Mutating a minibinder against Streptomyces carbonic anhydrase

Target, carbonic anhydrase from Streptomyces: MERAESPLRQLIDRARVYPALAAAHKVALDDLVAGPMPGAMVISCSDARVVPAFVMAGCPGDLFELRTYGGRVPPYQAGATTGEARTIEYAVNELKVSDIIVYGHSHCEAVVPVHDRRTTEVTDASDATTATGELTAAGHWHVLRQLDALGGYPCVVPLLAAGSLRLHAWFHEMETGTTLAHRPRANAFLPL

Starting binder: MMSDEERRRRRRRLRIVRQLARWIAELEERLAQFGPGDDSDEVWQIRRAVRRFKRRRRRIRRLL

Modelled complex:
């Protein structure tokens, strides 16, 4: 009887079989060694329930990812570079991505801690519907705030002006698996 | 009489105002490249950015 008692053992086992899986799925490993050319960067939460590559990528190398707590984008500060800021600048200056997606999600701990929502006194279905709507709106505002921070990077603004870079605010609904996109004209998150 | 720290803050604020003015001008030049009546998401995104930068520039100018 084998016991799967260590999460690390399972990770080791999966890592050991990856070369065979890559061959079976025809992953071109030599193309990856030569240097992938992703067209897009995704900035998303580290939440284990949200995996942008699973949602939107077909192969290794398709996306350049930055994963942070809450998908937070630090405001630009000249002379005080963080790892996140350097990752963003690399995607823009070196990889020359044409699109950056800030990918938010429902039930994000960084936006509204779940235990704080549970302490809300909800007495009927109307109150529960209102509380859910407020949580969703907070998640949407959080994503847009990160998009605005990204738009303040000196490497980003000239490329927006040149039309060679576009920024997107997307939102993953965990309940349905649906991805919404912010439509600036409507000022609303709508299905892709 | 302005202290050294106050002079440093003023110089930083002036640099920010100038940077915002340059970005606003670049983005408005981009908007002019779109056709009349263009209602694309890109046009609206750029308009949003210009409005945000103009508000920030105005706020910082009040501190000068």
């Amino acid at each position: 009887m084998e016991r799967a008692e260590s999460p690390l053992r399972q990770l080791i086992d999966r890592a050991r079989v990856y070369p065979a899986l890559a061959a079976a799925h025809k992953v071109a490993l030599d193309d990856l060694v030569a240097g992938p050319m992703p067209g897009a960067m995704v900035i998303s939460c580290s939440d284990a329930r949200v995996v942008p590559a699973f949602v939107m990528a077909g192969c290794p190398g398709d996306l350049f990812e930055l994963r942070t707590y809450g998908g937070r984008v630090p405001p630009y500060q000249a002379g005080a570079t963080t790892g996140e800021a350097r990752t963003i600048e690399y995607a823009v200056n070196e990889l020359k991505v044409s699109d950056i997606i800030v990918y938010g999600h429902s039930h994000c701990e960084a936006v509204v801690p779940v235990h704080d929502r549970r302490t809300t006194e909800v007495t009927d279905a109307s109150d529960a519907t209102t509380a859910t709507g407020e949580l969703t709106a907070a998640g949407h505002w959080h994503v847009l705030r990160q998009l605005d921070a990204l738009g303040g990077y000196p490497c980003v603004v000239p490329l927006l002006a040149a039309g060679s870079l576009r920024l997107h605010a997307w939102f993953h609904e965990m309940e349905t698996g649906t991805t919404l996109a912010h439509r600036p004209r409507a000022n609303a998150f709508l299905p892709l | 009489m302005m202290s050294d720290e106050e002079r440093r803050r003023r110089r930083r604020r002036l640099r920010i105002v100038r940077q915002l003015a340059r970005w606003i001008a670049e983005l408005e030049e981009r908007l002019a490249q779109f056709g009349p009546g263009d209602d694309s998401d890109e046009v609206w995104q750029i308009r949003r950015a210009v409005r945000r930068f103009k508000r920030r520039r105005r706020r910082i100018r009040r501190l000068l």

Structures and outcomes alike are computed rather than measured, so every change in binding reflects how a prediction rates that variant's interface.

1. Problem: The starting binder is the first template, the best design so far. Its W44, in helix 2, rests against target loop residues P184 and R185. What does W44R do? Solution: The variant ranks worse and is set aside. The prediction cannot place it reliably on the target. Arginine probably loses the broad ring surface that covers P184, and it brings a positive charge near the target's R185.

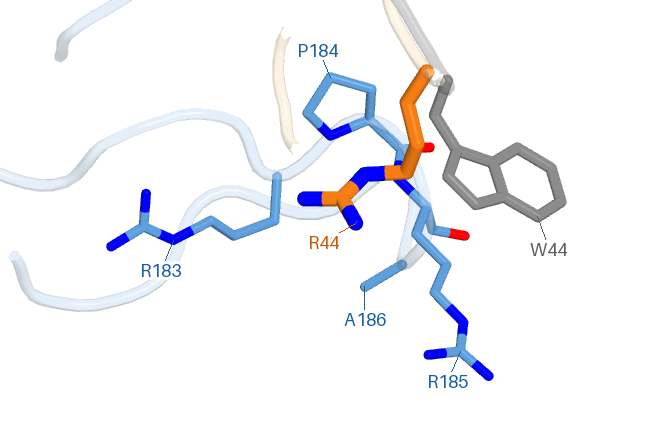
W44R laid onto the template's pose near target R183, P184, R185 and A186, with the old side chain gray, the new one orange and target residues blue. Only one of the repeated predictions is pictured each time, with dashes for its possible hydrogen bonds; a bond that most other predictions lack is treated as absent in the text.

2. Problem: Binder E42, in helix 2, only grazes target G163. How does E42L fare? Solution: The predicted effect is negative, and the template stays. No dependable binding position emerges. So faint a contact does not explain the loss, though glutamate may help by balancing the charge of this arginine-rich helix.

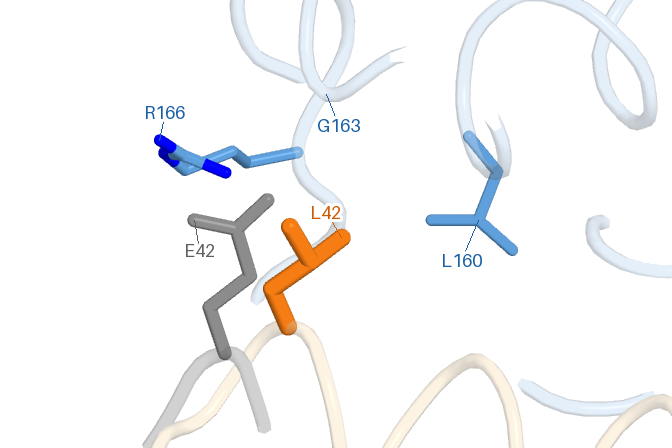
E42L with target L160, G163 and R166.

3. Problem: In helix 1, binder E26 brushes target P158 and A161. What follows from E26P? Solution: This variant ranks worse and is dropped, with its placement on the target uncertain. Proline lacks the backbone hydrogen that a helix needs for hydrogen bonding, so it likely distorts the stretch that presents binder W23 and L27.

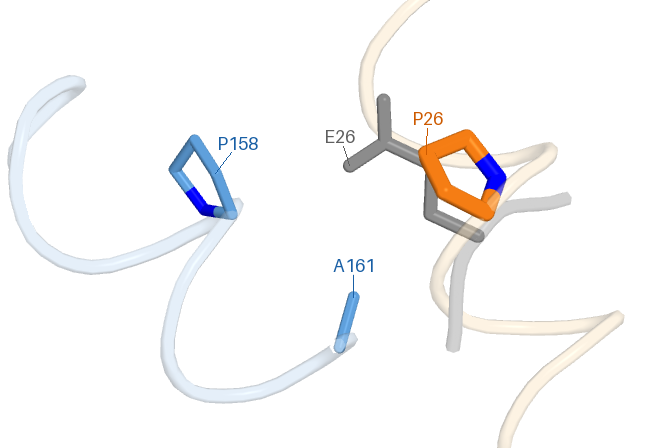
E26P with target P158 and A161.

4. Problem: Binder L27, in helix 1, sits against V157, L160 and A161, a nonpolar patch on a target helix. What is the effect of L27A? Solution: It ranks worse, so leucine remains. The modelled complex has no trustworthy arrangement. Alanine suits a helix, but its methyl group is probably too short to fill the space over this patch.

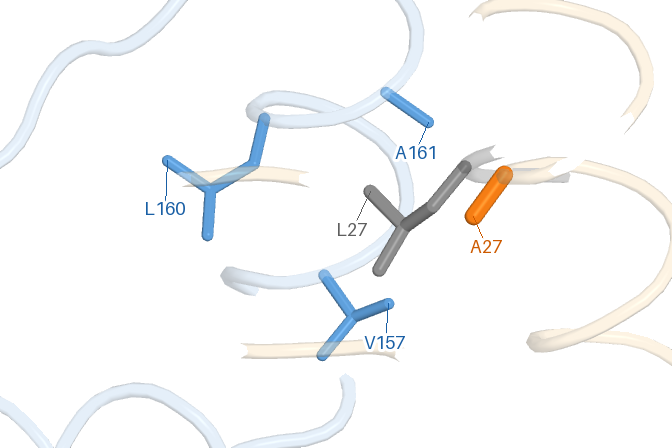
L27A with target V157, L160 and A161.

5. Problem: What happens when the same binder leucine, lying on target V157, L160 and A161, undergoes L27S? Solution: Again the predicted effect is negative, and the template is unchanged. How the variant would dock is unclear. Serine is small and polar, so it likely leaves a gap while offering a hydroxyl to side chains that cannot hydrogen-bond with it.

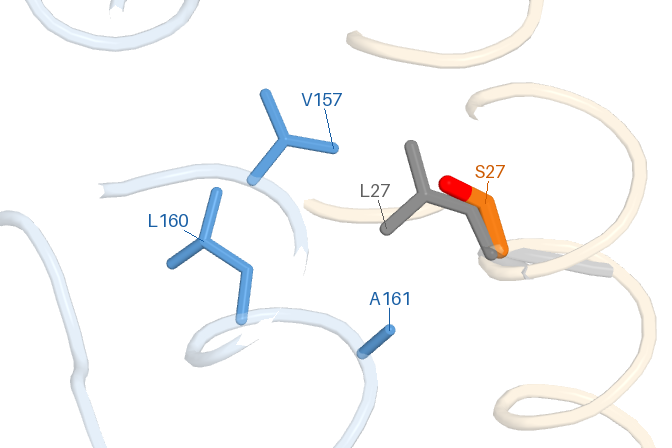
L27S laid onto the template's pose beside target V157, L160 and A161.

6. Problem: Binder W44 covers target P184 and R185. How does W44F compare? Solution: The variant ranks worse and is not kept. The prediction finds no convincing fit. Since both phenylalanine and arginine fall short, the site seems to favor tryptophan's larger double ring, and aromatic character alone appears insufficient.

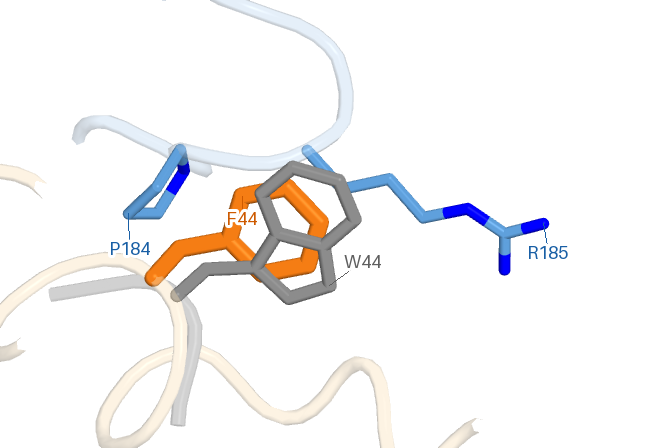
W44F with target P184 and R185.

7. Problem: Binder R52, in helix 2, lies against target D148, forming a salt bridge with it and a hydrogen bond to its backbone. What does R52K change? Solution: The variant ranks about the same, so the template keeps arginine. Lysine preserves the close contact and salt bridge but not the backbone bond, and binder W23 loses touch with target Y153. A positive charge on a long side chain appears to be what matters most here.

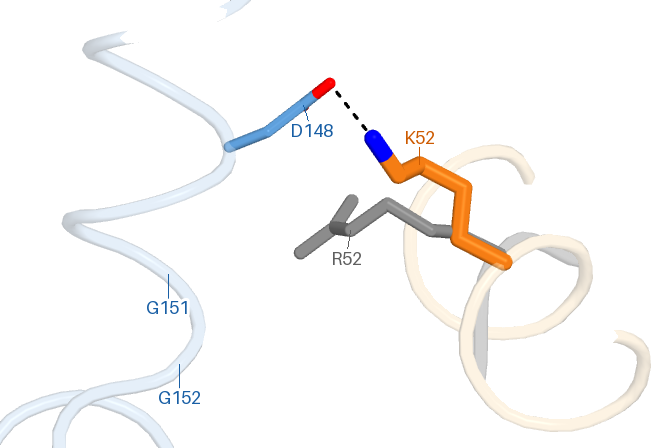
R52K with target D148, G151 and G152.

8. Problem: Binder L27 meets target V157, L160 and A161. Where does L27K rank? Solution: It ranks worse than the template and is discarded. No reliable docking is predicted. Lysine has length, but burying its charge against nonpolar residues is likely costly. Together with alanine and serine, it suggests a need for both bulk and hydrophobicity.

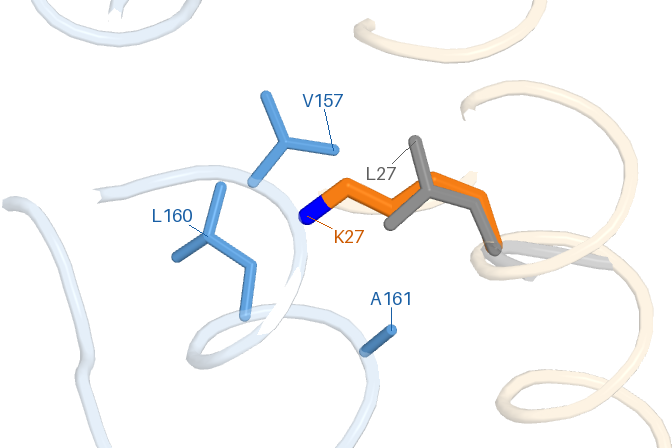
L27K laid onto the template's pose beside target V157, L160 and A161.

9. Problem: Binder Q19, in helix 1, makes no consistent contact with the target. What comes of Q19M? Solution: The predicted effect is positive, and this variant becomes the template. M19 has no consistent target contact in this prediction either, although binder D41 now presses against target R183. The contacts offer no clear explanation for the gain. Methionine may favor the helix or subtly shift how the binder sits.

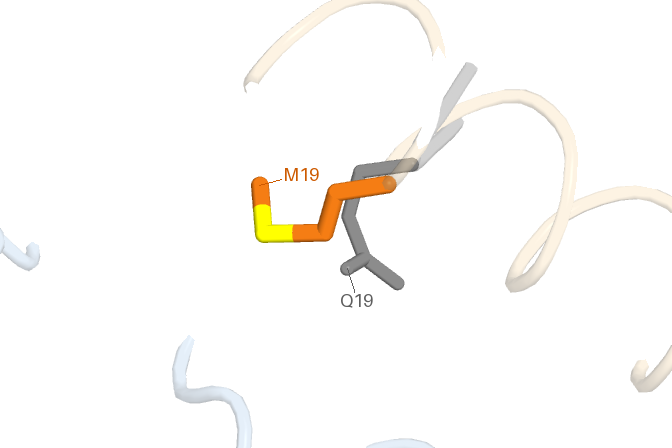
Q19M, with no target residue close enough to be drawn.

10. Problem: In the template carrying Q19M, binder W23 of helix 1 lies across target G152, P154 and V157. How does W23L fare? Solution: It ranks far worse, and the template stands. The binder's position on the target becomes uncertain. Leucine is hydrophobic, but its branched shape probably cannot replace a flat ring against the target's proline and valine.

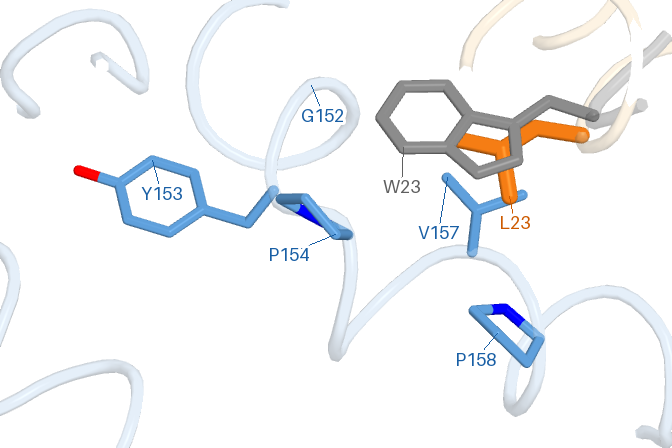
W23L with target G152, Y153, P154, V157 and P158.

11. Problem: Starting again from binder W23 on target G152, P154 and V157, what does W23F do? Solution: This variant ranks better and is the new template. F23 keeps the contacts with P154 and V157 and gives up G152. Given the leucine result, the site seems to want an aromatic ring, and the smaller ring may settle more comfortably than tryptophan's.

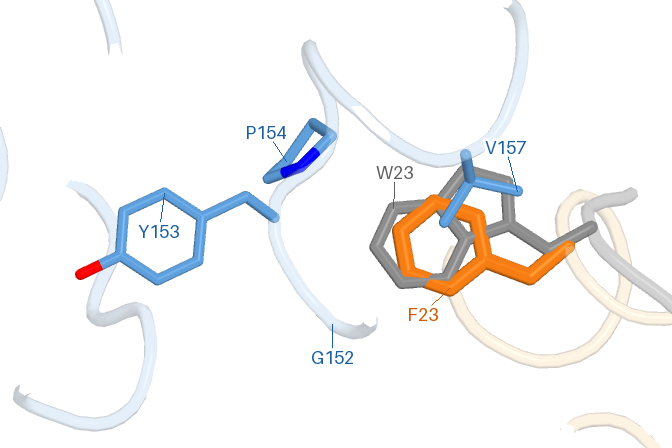
W23F with target G152, Y153, P154 and V157.

12. Problem: In the template carrying Q19M+W23F, binder R52 contacts target D148 and forms a salt bridge with it. What is the result of R52L? Solution: The predicted effect is strongly negative, so arginine stays. The variant has no well-defined place on the target. Leucine cannot pair with the aspartate's charge, whereas lysine can and is tolerated, which points to the salt bridge as the important feature.

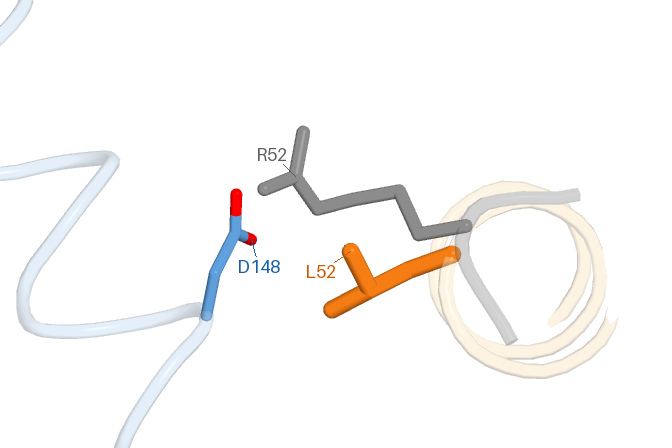
R52L with target D148.

13. Problem: Binder F53, in helix 2, nestles against target G152 and V157. What happens with F53H? Solution: The variant ranks worse and is not carried forward. H53 forms a hydrogen bond to the backbone of target G151 but loses both of phenylalanine's contacts. The new polar bond apparently does not repay the lost nonpolar packing.

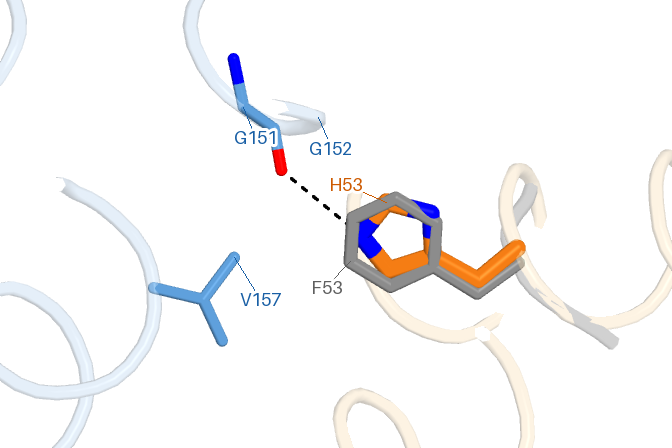
F53H with target G151, G152 and V157.

14. Problem: Binder E26 now lightly touches target V157, P158 and A161. How does E26M compare? Solution: It ranks better and joins Q19M+W23F in the template. M26 makes firm contact with P158. A flexible, nonpolar side chain likely suits that proline ring better than a charged one does, and methionine, unlike proline at this binder position, is readily accommodated in a helix.

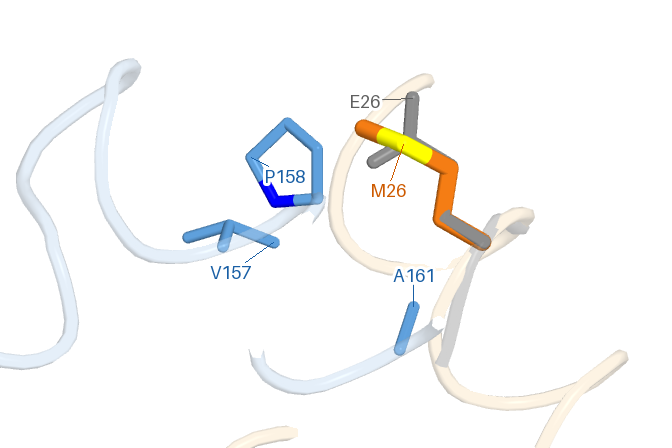
E26M with target V157, P158 and A161.

15. Problem: Binder A49, in helix 2, has no lasting contact with the target. What does A49L do? Solution: The predicted effect is neutral, and the template retains alanine. L49 just reaches target G151 and L160. The larger side chain seems to fit, but probably buries too little surface to matter.

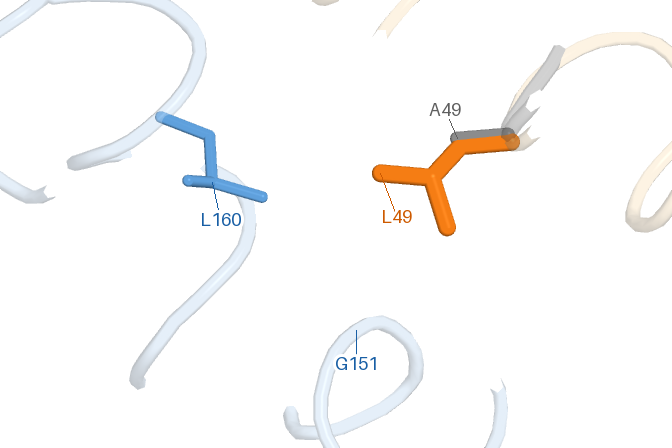
A49L with target G151 and L160.

The best design overall is Q19M+W23F+E26M. It ranks far better than the starting binder, and its interface is predicted with confidence. In this final model, binder M19 rests against target Y76, a contact not seen consistently when the mutation first appears.

Final binder: MMSDEERRRRRRRLRIVRMLARFIAMLEERLAQFGPGDDSDEVWQIRRAVRRFKRRRRRIRRLL

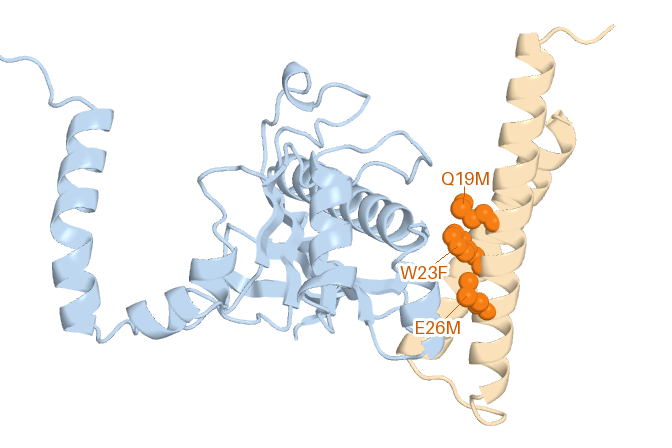
The whole final complex, with the target pale blue, the binder pale orange and the side chains that differ from the start as orange spheres.

For this target, the predictions favor nonpolar coverage of the surface from G152 to A161. On the binder, that means an aromatic ring at 23, preferably phenylalanine, against target P154 and V157, and a bulky hydrophobic residue such as leucine at 27, against V157 and A161. Phenylalanine at 53 covers target G152 and V157, while methionine at 26 extends the patch to P158. Methionine is also favored at 19, for less certain reasons.

Beside this patch, the predictions favor arginine or lysine at binder 52 to pair with target D148, and tryptophan at binder 44 against target P184 and R185. The final model also has salt bridges from binder R48 to target D148 and from binder D39 to target R185. Binder R30, D41 and Q45 make further contacts, but no variant tests any of these supporting positions.

The predictions argue against small or charged residues at binder 27, leucine at 23, 42 or 52, histidine at 53, proline at 26, and arginine or phenylalanine at 44. Enlarging position 49 to leucine brings no predicted benefit.